User: What surface does this 88-residue minibinder cover on its target, a SnoaL-like domain-containing protein from Pseudonocardiaceae?

Target: MGASGDVVRQAYDVFGRGEIDQFIKLLDDSVEWNIPAELPYGGIYRSPEAVVEMMSTISNYYLTRNLEITSFDELDDLVVVRGRHFGKVTDGRDYDAGFAAFFTVHAGRIATMREYVDPGKVILVLDSLKTENAGR

Starting binder: DGMQELAHLLNGKAMNPFSIVAFYGNYRKAKEAGKADAADKILEKLIKEIKEIIEKYKGKEDDEEAQLKFELEVYKAIQEAISELRKL

A model of the two together, with the target as the first chain:
Amino acid sequence: MGASGDVVRQAYDVFGRGEIDQFIKLLDDSVEWNIPAELPYGGIYRSPEAVVEMMSTISNYYLTRNLEITSFDELDDLVVVRGRHFGKVTDGRDYDAGFAAFFTVHAGRIATMREYVDPGKVILVLDSLKTENAGR
Amino acid sequence: DGMQELAHLLNGKAMNPFSIVAFYGNYRKAKEAGKADAADKILEKLIKEIKEIIEKYKGKEDDEEAQLKFELEVYKAIQEAISELRKL
């Protein structure tokens, strides 16, 4: 595992433990964090502060959100993580969606992240919650 | 610190880490607004409530109904704490 892979593994580790200050320190000040626009919290977030604020809104959609990582692949400053997110949405329905996340790492910090998710497994479930959560 | 304690209490319980992010963001905003003592009291109260919920459901990890109630009670406790922070 090279240095870029170590940064990305650490980011998942500290975030999963809820150590948000440590997570923020792994993001470049000019990070570009790209979430599929089809998700209710989708978009491009261009600072650690914007990323944290976006992640805060995610809590409105999920009761539990578990992660299983199935692969970590590294080529120079590119790290590709494949896995799945699964658990329960806020109305109690189950979800289980595969993802791939593409990171670039510069100077020991995440410079970019772009996520792709199986839309049929997530968007259909979240669209009903989107109607209920529109005022949030 | 208290945020680290909250994170440790919920680690490995398949909670939604984004709920912790949401609390953190509101907690930080309250401290930046000069409301640190009130924010810390809200955090202390939340930690106590989470410990009580964990104890209430201890040993019931294989009971599907109990596990759903546990998850809902934790979610609600965090959301209530966020609401209290926003009122500061």

Expert: The site spans two helical stretches, neighbouring loops and the start of a strand, though the starting binder has no reliable placement there. All structures and binding effects here are inferred by computation, not observed.

User: What's the likely effect of E5->I, F18->S and Y75->R on the binder?

Expert: Likely a loss in binding. The mutant loses two aromatic rings, but neither it nor the parent sequence docks convincingly, so contacts cannot explain the drop.

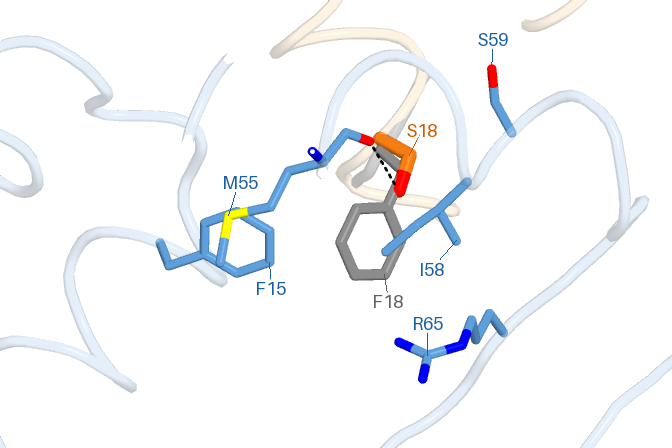
F18->S near target F15, M55, I58, S59 and R65, with the old side chain gray, the new one orange and target residues blue. In every panel, a dashed line is a polar contact in that particular model; the text goes by what most predictions agree on, which may be fewer bonds.

User: Say whether I20->V with A22->P raises binding.

Expert: It doesn't; predicted binding falls. Proline may disturb the binder's second helix, but the placement remains too uncertain to tell.

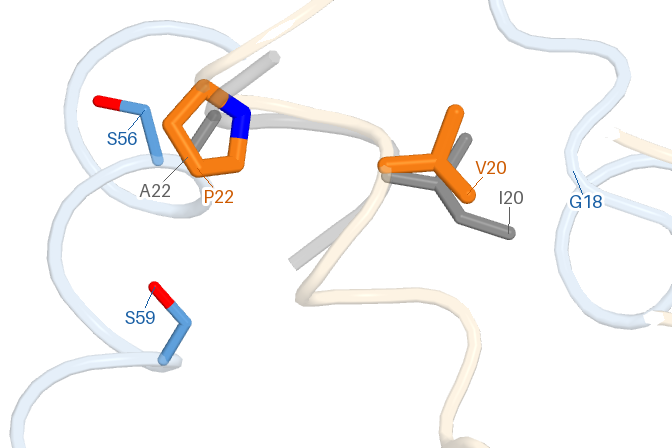
A22->P and I20->V with target G18, S56 and S59.

User: Should I prioritize N11->Y, F18->Y and G25->V?

Expert: Yes, predicted binding rises sharply, and this becomes the parent sequence. A definite pose emerges: binder Y18 nestles against target F15, M55, I58, S59 and R65, binder V25 meets target V52 and S56, and binder Y11 lies against target R17. More buried surface plausibly helps, though no single edit can take the credit.

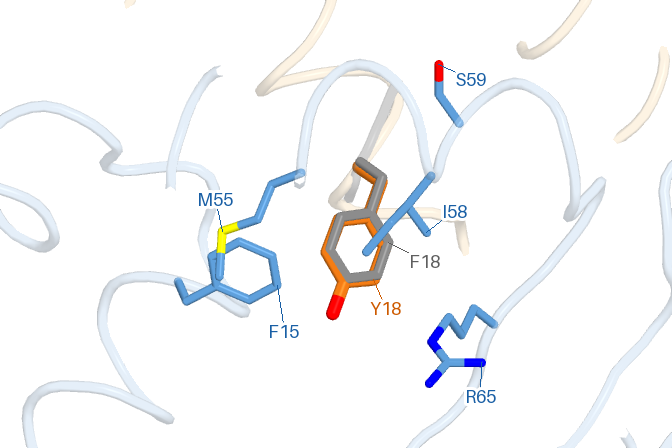
F18->Y with target F15, M55, I58, S59 and R65.

User: Does the A14->L, Y24->L, R28->Y mutant still hold onto the target as well?

Expert: No, it is predicted to hold far less well, and the pose becomes unreliable. Of the three, only binder Y24 has steady contacts in the parent sequence, covering target I20, D21 and I24 and hydrogen bonding to D21. Leucine cannot make that bond, which may contribute.

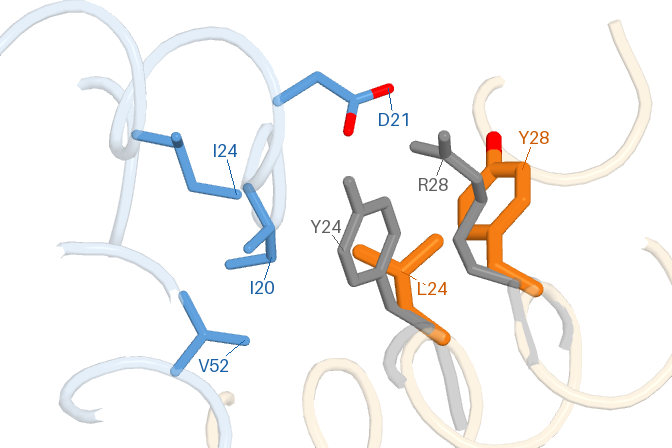
Y24->L and R28->Y with target I20, D21, I24 and V52.

User: Is the V21->I, Y24->R mutant a stronger binder?

Expert: No, it is predicted to be weaker. Binder I21 keeps target F15, I20 and M55 but loses S56. The arginine pairs with target E19 and bonds to the G18 backbone, abandoning D21 and I24. The new salt bridge apparently fails to cover the losses.

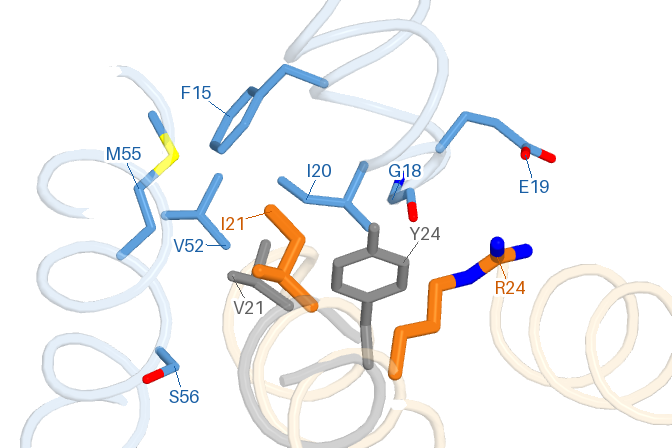
V21->I and Y24->R with target F15, G18, E19, I20, M55 and S56.

User: How's binding affected by Y18->H, V21->F and Y24->I?

Expert: Negatively, in the predictions. Binder H18 bonds to the target's M55 backbone but loses R65. Binder F21 reaches more residues, including target F23, while the isoleucine retains only target I20. Extra reach at 21 does not rescue the combination.

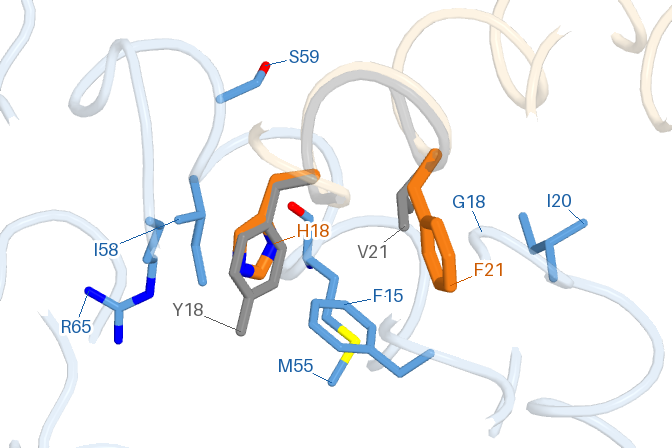
V21->F and Y18->H with target F15, I20, M55, I58, S59 and R65.

User: What's the likely effect of M15->Q with K69->E?

Expert: Likely a gain in binding, making this the parent sequence. Binder M15 only grazes target R65, whereas Q15 forms a backbone-to-backbone hydrogen bond with it and rests against N66. Glutamine may suit this polar strand edge better. Position 69 makes no steady contact either way, but its charge reversal could also matter.

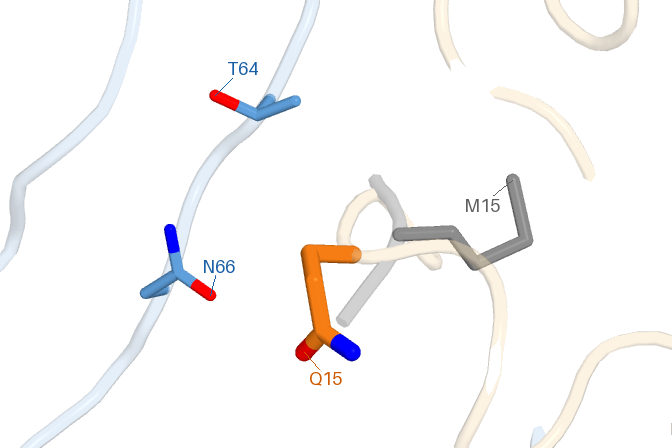
M15->Q with target T64 and N66.

User: Say whether S19->T, V21->R and L68->F raise binding.

Expert: They don't; predicted binding drops steeply, with no dependable pose. In the parent sequence, binder V21 sits among target F15, I20, V52, M55 and S56, a largely nonpolar hollow probably unsuited to a long, charged arginine. Binder S19 brushing target S59, and binder L68 touching target K88, could also be disrupted.

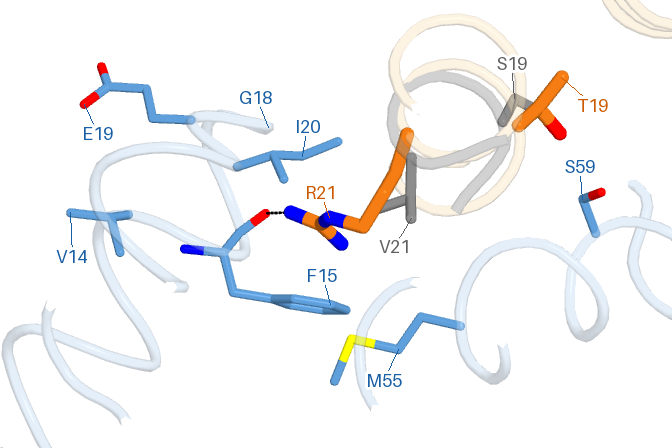
V21->R and S19->T with target F15, G18, I20, M55 and S59.

User: Should I prioritize N16->T, I20->P and E71->D?

Expert: No, predicted binding falls heavily. Binder N16 hydrogen bonds to the backbone of target Y62 and L63; threonine instead touches T64 and R65, and binder Q15 loses its strand bond. The proline gives up target G18, while the aspartate keeps T64. The binder's loop seems to lose its anchoring.

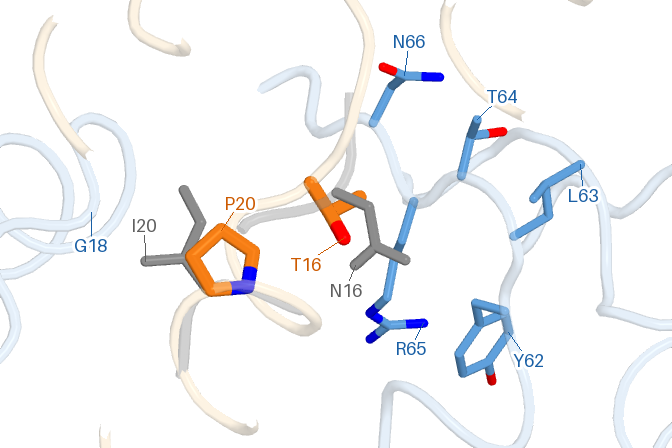
N16->T and I20->P with target G18, Y62, L63, T64 and R65.

User: Does the A7->T, Y18->F, Y75->F mutant hold on as well?

Expert: No, its predicted grip is weaker. Binder positions 7 and 18 keep their neighbours. Binder F75 still touches target L63 and T90 but lacks the hydroxyl to bond with the S59 backbone, one possible cause.

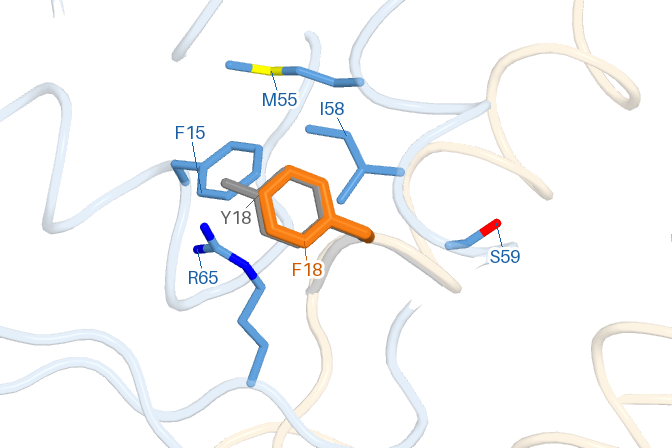
Y18->F with target F15, M55, I58, S59 and R65.

User: Is the Y24->W, Q79->L mutant stronger?

Expert: No, it is predicted to be much weaker. Tryptophan still covers target I20, I24 and V52 but loses the D21 hydrogen bond, suggesting that a ring alone is insufficient. Binder position 79 also loses its faint contact with target S59 and N60.

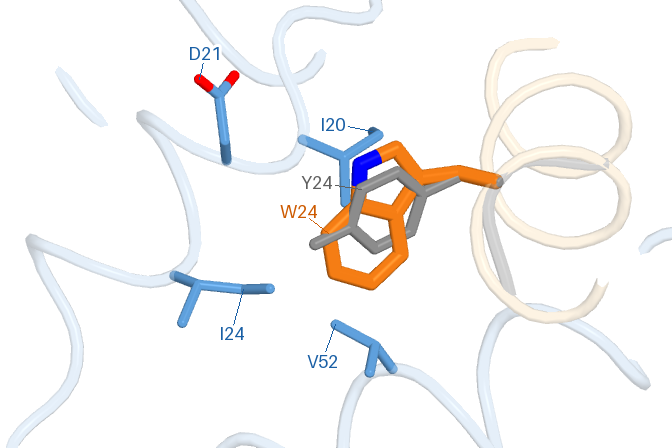
Y24->W with target I20, D21, I24 and V52.

User: How's binding affected by Y18->D, V21->S and A22->I?

Expert: Very negatively, as modelled. Binder D18 gains a salt bridge with target R65 but leaves F15 and M55, and binder S21 keeps only target I20. Although binder I22 adds target M55, small polar side chains probably leave the nonpolar centre underfilled.

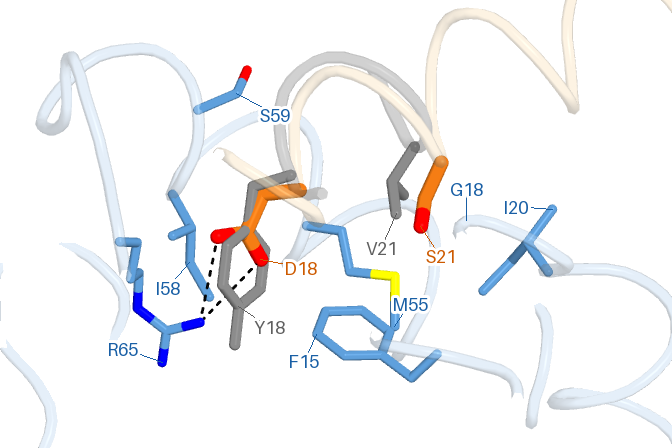
Y18->D and V21->S with target F15, I20, M55, I58, S59 and R65.

User: What's the likely effect of N16->S with I20->V?

Expert: Likely a loss in binding. The valine keeps target G18, but the serine merely skims target G16, without asparagine's backbone bonds. Binder Q15 again lets go of the strand, suggesting that N16 helps position it.

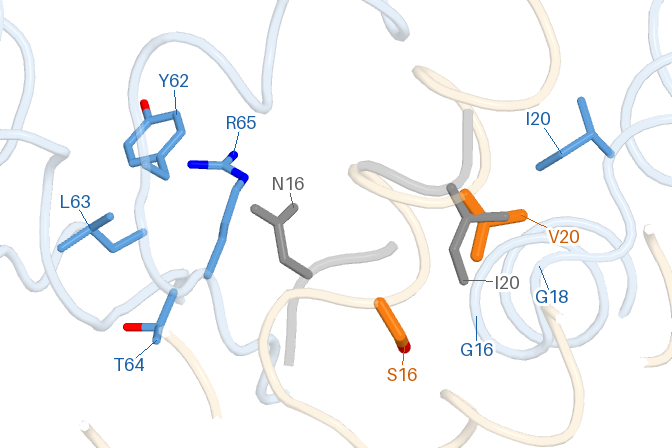
N16->S and I20->V with target G16, G18, Y62, L63 and R65.

User: Say whether Q67->N, E71->Q and Y75->K raise binding.

Expert: They do in the predictions, giving a new parent sequence. Binder K75 gives up tyrosine's contacts with target L63 and T90 but bonds to the backbone of both S59 and Y62, where carbonyls plausibly suit its amine. Binder Q71 adds target L63 to T64, and binder Q15 gains a hydrogen bond to target N66. Position 67 makes no steady contact.

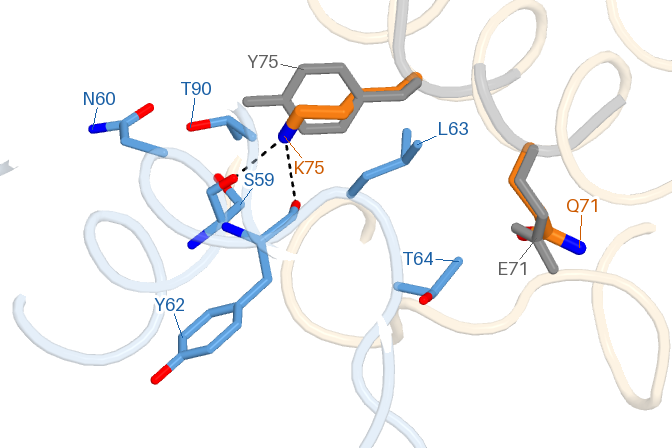
Y75->K and E71->Q with target S59, Y62, L63, T64 and T90.

User: Should I prioritize N16->W, Y18->W and Y24->N?

Expert: No, expect a large fall in binding. Binder W18 keeps the same neighbours, but W16 trades its bond to target Y62 for contact with Y12, F15, G16 and L67. Binder Q15 loses its hydrogen bonds, and binder N24 retains only target I20. Added bulk seems a poor replacement for those polar anchors.

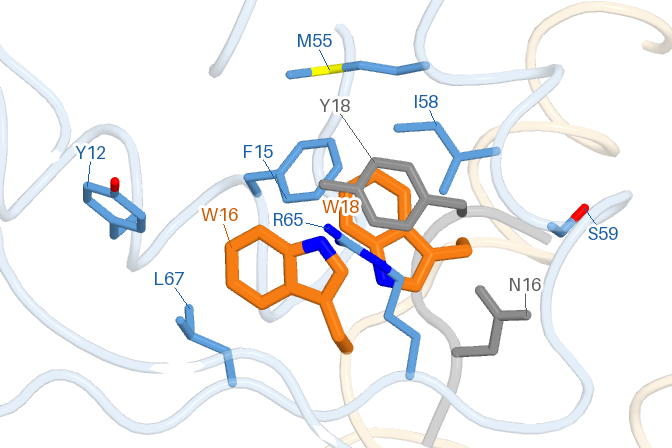
Y18->W and N16->W with target Y12, F15, M55, I58, R65 and L67.

User: Does the Y11->I, S19->V, K75->R mutant hold on as well?

Expert: No, its predicted hold is far weaker. Binder I11 keeps target R17 but loses G16, and binder V19 presses closer to target S59. The arginine keeps the S59 bond and touches target L63, but drops Y62. These modest shifts don't explain so large a loss.

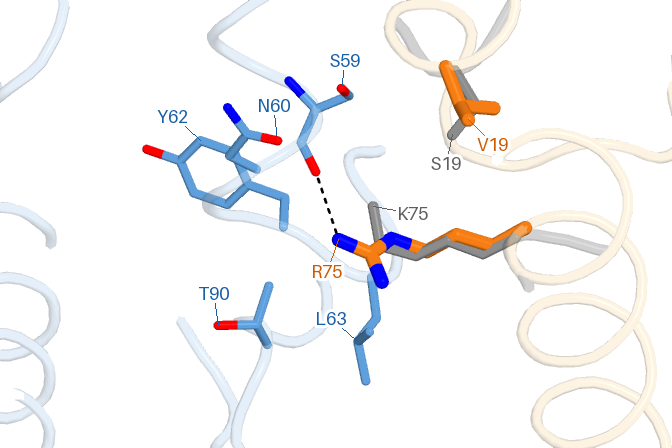
K75->R and S19->V with target S59, Y62 and L63.

User: Is the Y11->A, L72->E, K75->Y mutant stronger?

Expert: No, it is predicted to bind about as well, so the parent sequence stays. Binder A11 loses target G16 and R17, while binder E72 still touches target L63. Binder Y75 keeps the S59 bond and exchanges Y62 for L63 and T90. These positions may be tolerant, or the effects may cancel.

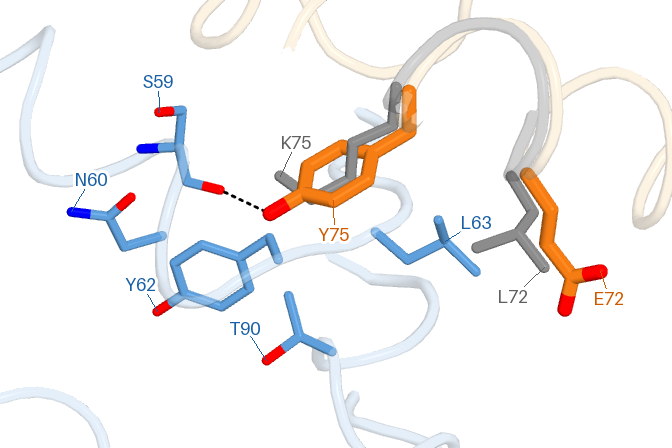
K75->Y and L72->E with target S59, Y62, L63 and T90.

User: Which design comes out best?

Expert: The one carrying N11->Y, M15->Q, F18->Y, G25->V, Q67->N, K69->E, E71->Q and Y75->K. It has a confidently modelled interface and far better predicted binding than the start.

Final binder: DGMQELAHLLYGKAQNPYSIVAFYVNYRKAKEAGKADAADKILEKLIKEIKEIIEKYKGKEDDEEANLEFQLEVKKAIQEAISELRKL

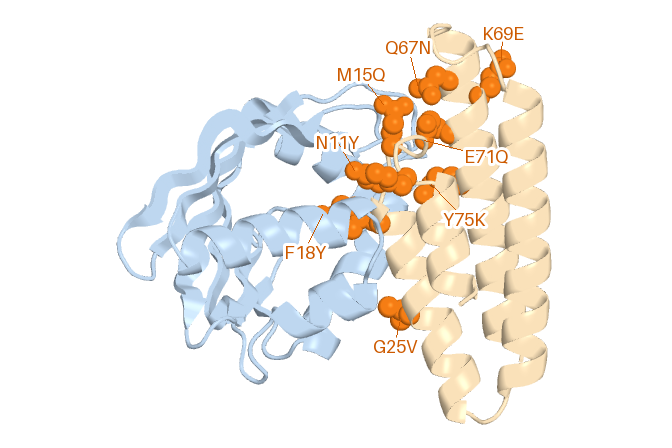
The final complex, with the target pale blue, the binder pale orange and side chains that differ from the start as orange spheres.

User: What does this target want from a binder?

Expert: The predictions favor a nonpolar centre ringed by hydrogen bonds, though every edit comes in combination, so individual roles are inferred. At the centre, they favor tyrosine at binder position 18 against target F15, M55 and I58, with compact valines at 21 and 25 along the target's V52 to S56 helix.

Around it, they favor tyrosine at binder 24 for target D21, asparagine at 16 for the Y62 backbone, and glutamine at 15 for R65 and N66. Binder 75 suits a donor to the target's S59 backbone, lysine or tyrosine, with nearby residues covering L63.

They disfavor charged or small polar residues at binder 18 and 21, prolines in the second helix, and replacing N16 or Y24, even when the substitute gains new contacts.